Student: What is the target?

Tutor: VapC, a bacterial ribonuclease. The site is a largely hydrophobic helical surface, bordered by charged residues and a short strand.

Student: Here is the target sequence: MGLLLDSDVIIDHLNNKSDYLSSIVSISKEDLFISIINWSEIMYGIRKSKSPIKATKQFTSFIIDLDIKIFELDLKVADKFIDIKIDLEKKGTRLEDFDLIIASTAIVNNLTLITKNVKHFSRIPDIQIYPKITS

And the starting 77-residue minibinder: MDELLDELYDLLASQPMSPRSRRRLRRAVERAKGGSREAQEEFLSVAKDLIVEFVQDGRIILELIELINAIREAIRQ

Folding the sequences together gives this model.
Amino acid sequence: MGLLLDSDVIIDHLNNKSDYLSSIVSISKEDLFISIINWSEIMYGIRKSKSPIKATKQFTSFIIDLDIKIFELDLKVADKFIDIKIDLEKKGTRLEDFDLIIASTAIVNNLTLITKNVKHFSRIPDIQIYPKITS
Amino acid sequence: MDELLDELYDLLASQPMSPRSRRRLRRAVERAKGGSREAQEEFLSVAKDLIVEFVQDGRIILELIELINAIREAIRQ
């Protein structure tokens, strides 16, 4: 059980645009994760930014301080991604591949996704999106 | 455990850093090897500081994070 952090939530946090992530982390005891896709999206933005050295330090500190683990794209996630992509195509639903890989990472590893794009990801079957139902 | 500590030390020490920071890292790993949980946690704290300060290569950062997480898991056992 754990939380998978989507890029948009992390980016807003690092840019001091929202307390949302801080509030969740302060009340949750769950482990924190990102996908290698989230890493790539954030590092892409950092390398294009005005201050890439400073931004890299901020992102690295964020990952280490919060004990964030990074899920790489493995065979289980890739296989799930293929299944989800085909299923959504049959339904006439179009989502970007990176979003499908992020969703597949969450599903395969039984994680709850934290994202600003709730409606977008809710179209994917079997995904859990924060806030989760406590039992 | 000592093998993981050596791996983290070797990878991080291969990065450019000040002589003072290099000595700080070496002292911390020497205390951590065969040492207490407290000494191992101190080594991780030193490593975090130096990674943040000196390491910019994304691949090296990912490898260092993986080693930190492995050591944290080993400490908890």

How do they meet?

Tutor: Every structure and binding outcome here comes from computation, not experiment. Binder helices 3 and 4 cover target Trp39, Thr60, Ile63 and Ile64, and the loop between them reaches target Ile53. Each variant is built on, and compared with, the best design so far, called the parent.

Student: Binder Glu53, in helix 3, just grazes target Lys57. In which direction does E53P push predicted binding?

Tutor: Sharply downward, with no reliable pose. Proline lacks a backbone amide hydrogen and probably distorts this interface helix.

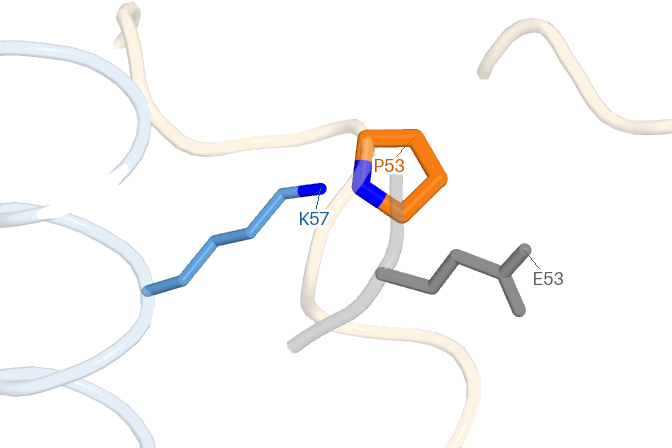
E53P near target Lys57, overlaid on the parent's pose, with the old side chain gray, the new one orange and target residues blue. In every panel, a dashed line is a polar contact in that particular model; the text goes by what most predictions agree on, which may be fewer bonds.

Student: Binder Gln56, in the loop, packs against target Ile53 and Thr56 and hydrogen-bonds to the Ile53 backbone. True or false: Q56R is predicted to bind less tightly than the parent.

Tutor: True, and its placement becomes uncertain. Arginine may be too long for that hydrogen bond, and it brings positive charge near target Lys57.

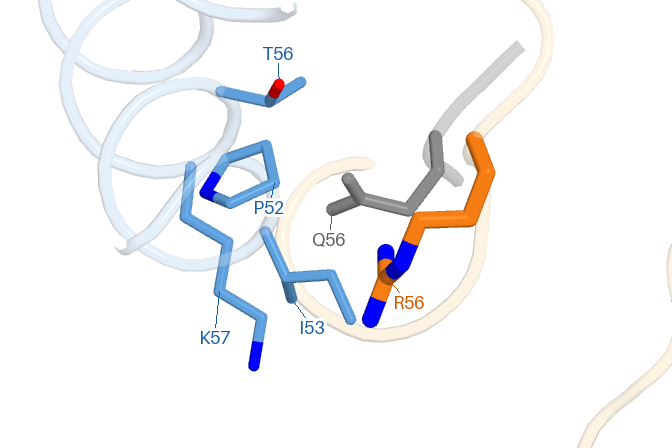
Q56R with target Pro52, Ile53, Thr56 and Lys57.

Student: Binder Leu44, in helix 3, has no stable target contact. Should I prioritize L44V?

Tutor: Yes, predicted binding rises, and this becomes the parent. Val44 makes no stable contact either, but binder Ile65 and Ile68 now meet target Ile64, and binder Asn69 hydrogen-bonds to the target's Ile68 backbone. The smaller side chain may let the helices settle differently.

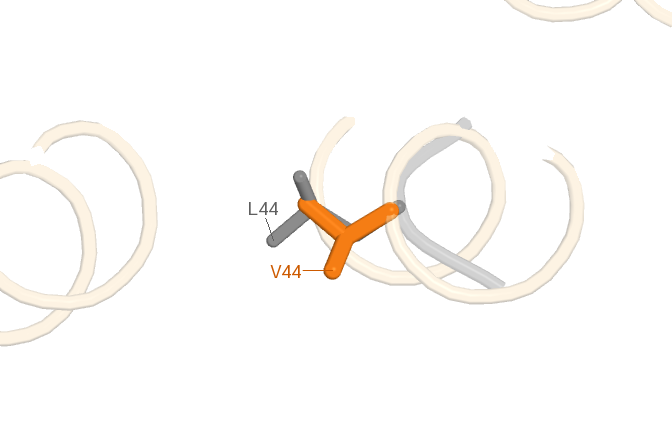
L44V, with no target residue close enough to draw.

Student: In binder helix 4, Gly58 brushes target Trp39 and Arg47, while Ile65 rests against target Ile63 and Ile64. Which way does G58M/I65W move predicted binding?

Tutor: Far downward, leaving no dependable pose. Both substitutions add bulk and could crowd the interface, but their effects can't be separated.

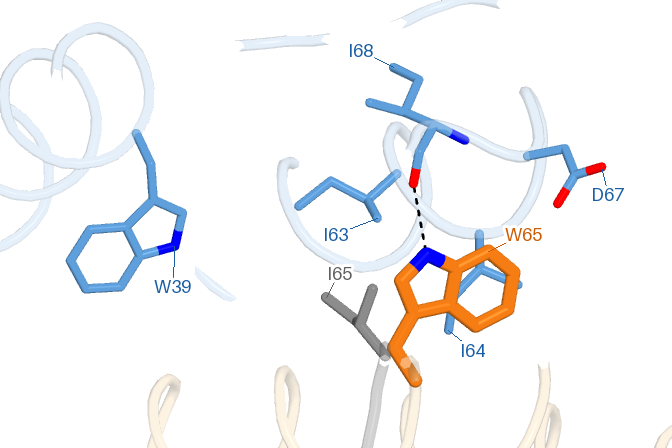
I65W with target Trp39, Ile63, Ile64, Asp67 and Ile68.

Student: Binder Ile51, in helix 3, lies against target Ile64. True or false: I51L weakens predicted binding.

Tutor: True, greatly, and no convincing pose emerges. Leucine is equally large but branches farther from the backbone, so shape seems to matter here as well as hydrophobicity.

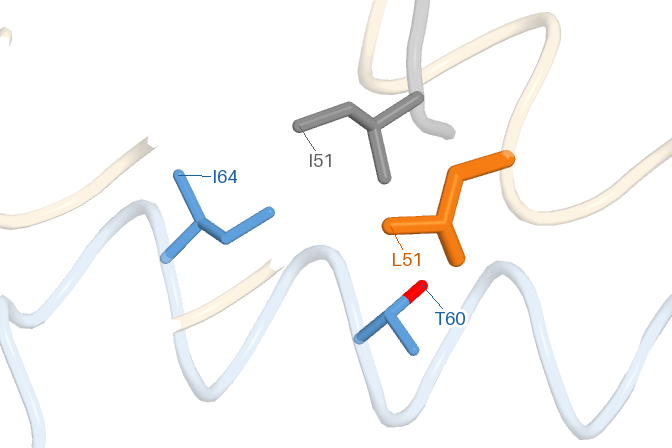
I51L beside target Thr60 and Ile64.

Student: Binder Ile68, in helix 4, also touches target Ile64. Is I68G worth prioritizing?

Tutor: No, predicted binding falls steeply and the pose is unresolved. Glycine removes the packing side chain and probably loosens the helix too.

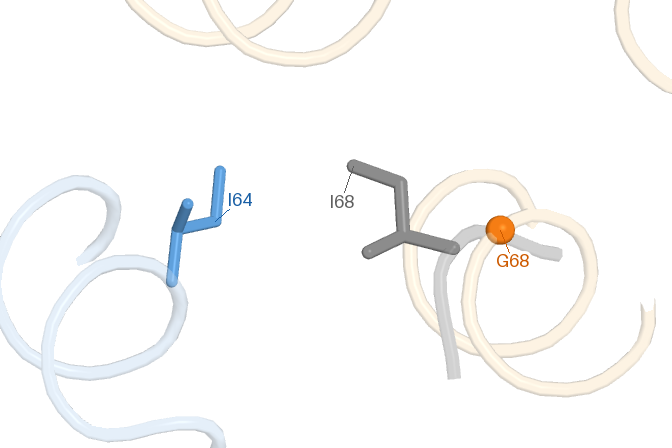
I68G beside target Ile64.

Student: Back to binder Ile65, which contacts target Ile63 and Ile64. Where does I65Q send predicted binding?

Tutor: A long way down, without a trustworthy pose. Burying a polar amide against isoleucines is probably costly. Together with the tryptophan-containing variant, this suggests a need for a moderately sized hydrophobic residue.

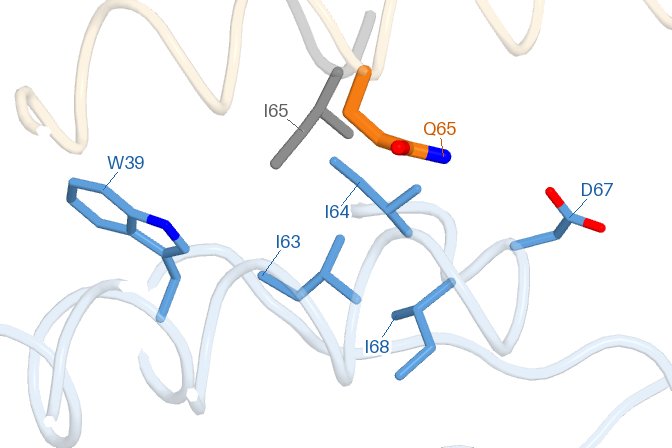
I65Q with target Trp39, Ile63, Ile64, Asp67 and Ile68.

Student: Binder Arg31, in helix 2, makes no lasting target contact. True or false: R31A is expected to bind less tightly than the parent.

Tutor: False; predicted binding is roughly equal. Alanine also stays off the target, presumably leaving the interface alone. The parent keeps Arg31.

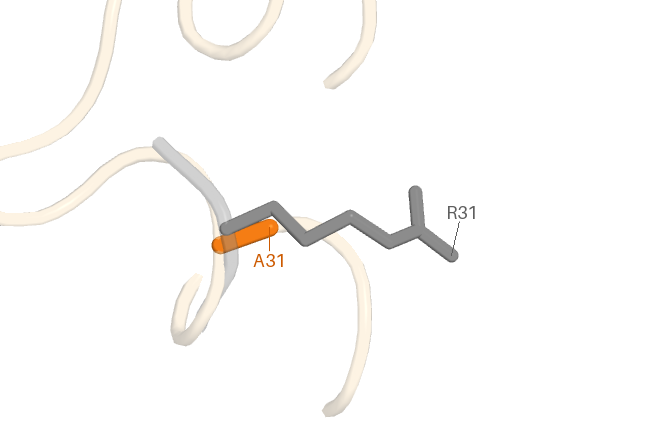
R31A, with no target residue in range.

Student: Binder Asn69, in helix 4, hydrogen-bonds to the backbone of target Ile68. Should N69Q be a priority?

Tutor: Yes, predicted binding improves, and it is carried forward. Gln69 keeps the hydrogen bond and adds packing against target Lys69. Its extra methylene probably supplies reach while preserving the amide.

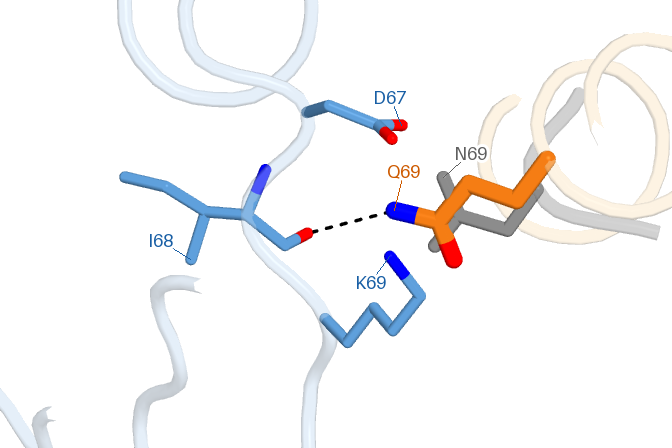
N69Q with target Asp67, Ile68 and Lys69.

Student: Binder Glu66, in helix 4, sits near the like-charged target Glu72. In which direction does E66R push predicted binding?

Tutor: Upward, giving a new parent. Arg66 packs against Glu72 and forms a salt bridge with it, so repulsion apparently becomes attraction. Binder Ile61 also picks up contacts with target Trp39 and Thr60.

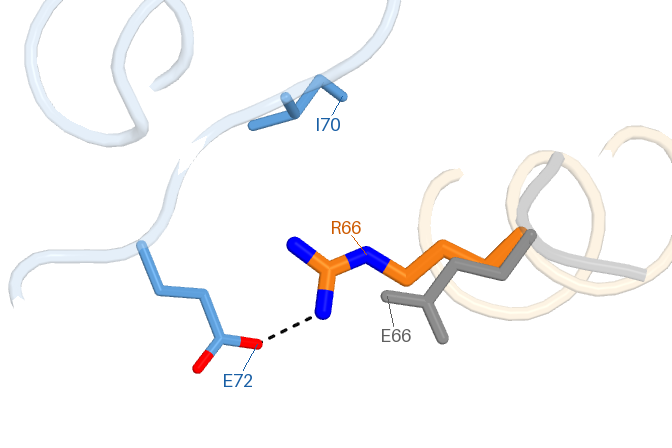
E66R with target Ile70 and Glu72.

Student: Binder Arg59 and Ala74, both in helix 4, lack steady target contacts. True or false: R59E/A74K lowers predicted affinity.

Tutor: False; the prediction is about level, so the parent stays. Neither new residue engages the target, which may be why the charge changes are tolerated.

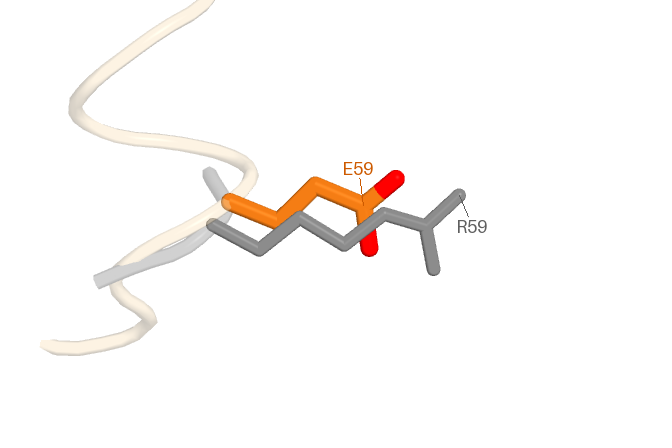
R59E, with no target residue nearby to show.

Student: Binder Glu53 skims target Lys57, and binder Gln56 packs against target Ile53 and Thr56, now hydrogen-bonding to Thr56. Should I prioritize E53D/Q56E?

Tutor: No, predicted binding drops heavily. Asp53 still grazes Lys57, but Glu56 retains only the Ile53 packing. Binder Val52 loses target Thr60, and binder Ile61 loses target Trp39. Glutamate lacks glutamine's hydrogen-bond donor, and the arginine result also suggests a neutral amide fits best, though Asp53 could share the blame.

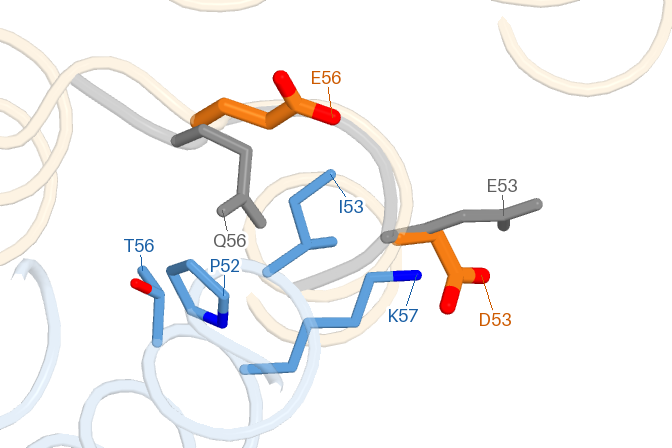
E53D/Q56E with target Pro52, Ile53, Thr56 and Lys57.

Student: Binder Asp10, in helix 1, has no persistent target contact. Which way does D10N shift predicted binding?

Tutor: Nowhere; it stays about the same, and the parent is retained. Asn10 makes no steady contact either, so this charge seems unimportant.

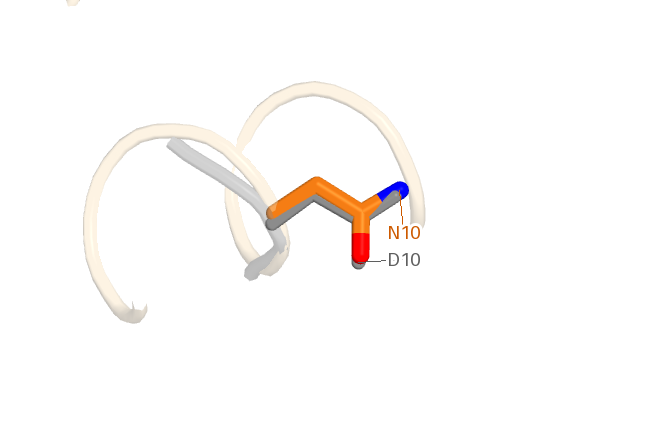
D10N, with no target residue within drawing distance.

Student: In binder helix 4, Leu62 packs against target Trp39 and Ile70, while Gln69 touches target Lys69 and hydrogen-bonds to the target's Ile68 backbone. True or false: L62N/Q69Y is predicted to bind less tightly.

Tutor: True, by a wide margin, and no pose is credible. Asparagine puts a polar group on a hydrophobic patch, while tyrosine replaces the hydrogen-bonding amide with a bulky ring. Either or both could be responsible.

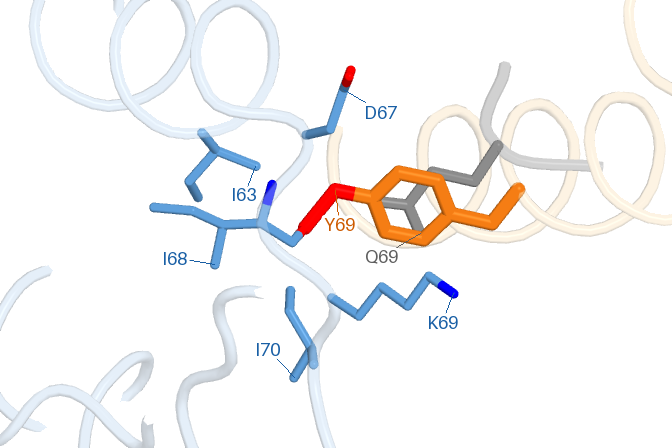
Q69Y with target Ile63, Asp67, Ile68, Lys69 and Ile70.

Student: Binder Arg20 and Arg23, in helix 2, have no regular contact with the target. Does R20E/R23E deserve priority?

Tutor: Yes, predicted binding rises, and both substitutions are kept. Neither glutamate makes a steady contact, so contacts don't explain the gain. Overall charge or helix stability might contribute, and neither substitution can be credited alone.

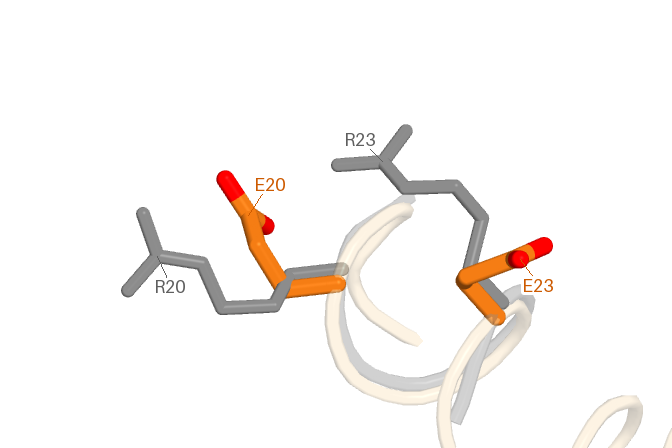
R20E/R23E, with no target residue near enough to appear.

Student: Binder Ser18, in a loop, and Ala74, in helix 4, hold no stable target contacts. In which direction does S18T/A74K push predicted binding?

Tutor: Neither way, so the parent stands. Both new residues remain off the interface, and as in the earlier pair, Lys74 appears tolerated.

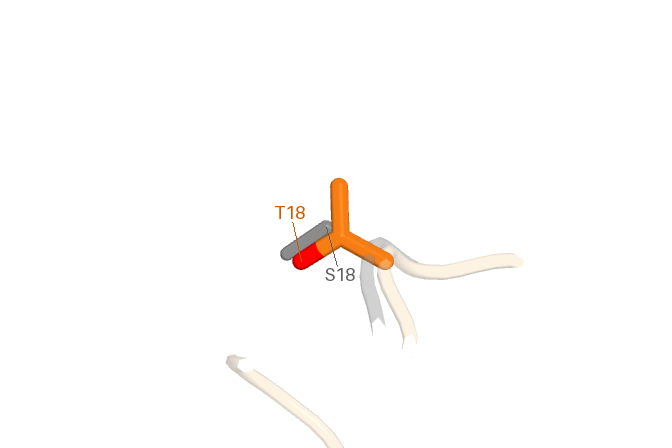
S18T, with no target residue in view.

Student: Which design is best overall?

Tutor: The one carrying R20E/R23E/L44V/E66R/N69Q. It is predicted to bind far better than the starting design, with a confidently modelled interface.

Its sequence is: MDELLDELYDLLASQPMSPESRERLRRAVERAKGGSREAQEEFVSVAKDLIVEFVQDGRIILELIRLIQAIREAIRQ

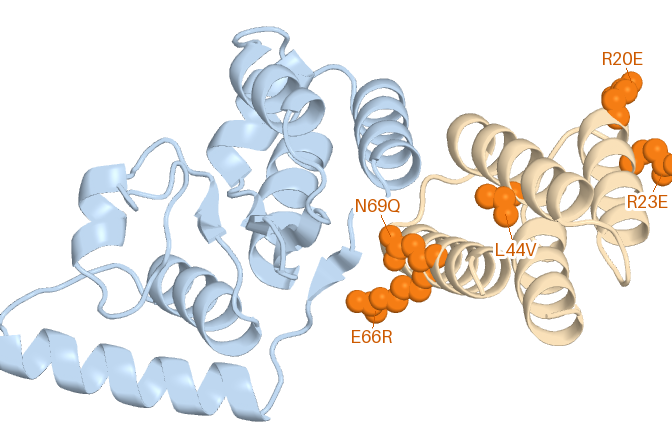
The final complex, with the target pale blue, the binder pale orange and side chains that differ from the start as orange spheres.

Student: So what does this target want from a binder?

Tutor: The predictions favor a closely fitted hydrophobic center. Binder Ile51, Ile65 and Ile68 surround target Ile64, binder Ile61, Leu62 and Ile65 cover target Trp39, and binder Val52 meets target Lys57, Thr60 and Ser61.

Around that center, they favor neutral amides at binder Gln56 and Gln69, which hydrogen-bond to the target backbone at Ile53 and Ile68. They also favor positive charges facing the target's acids: binder Arg66 pairs with Glu72, Lys48 with Asp65, and Arg72 with Asp67, although only position 66 is tested by substitution. Off the interface, they prefer Val44 and the Glu20/Glu23 pair, for less certain reasons.

The predictions argue against proline within helix 3, charge at binder position 56, an acid facing target Glu72, and shrinking, reshaping or adding polarity to the central isoleucines.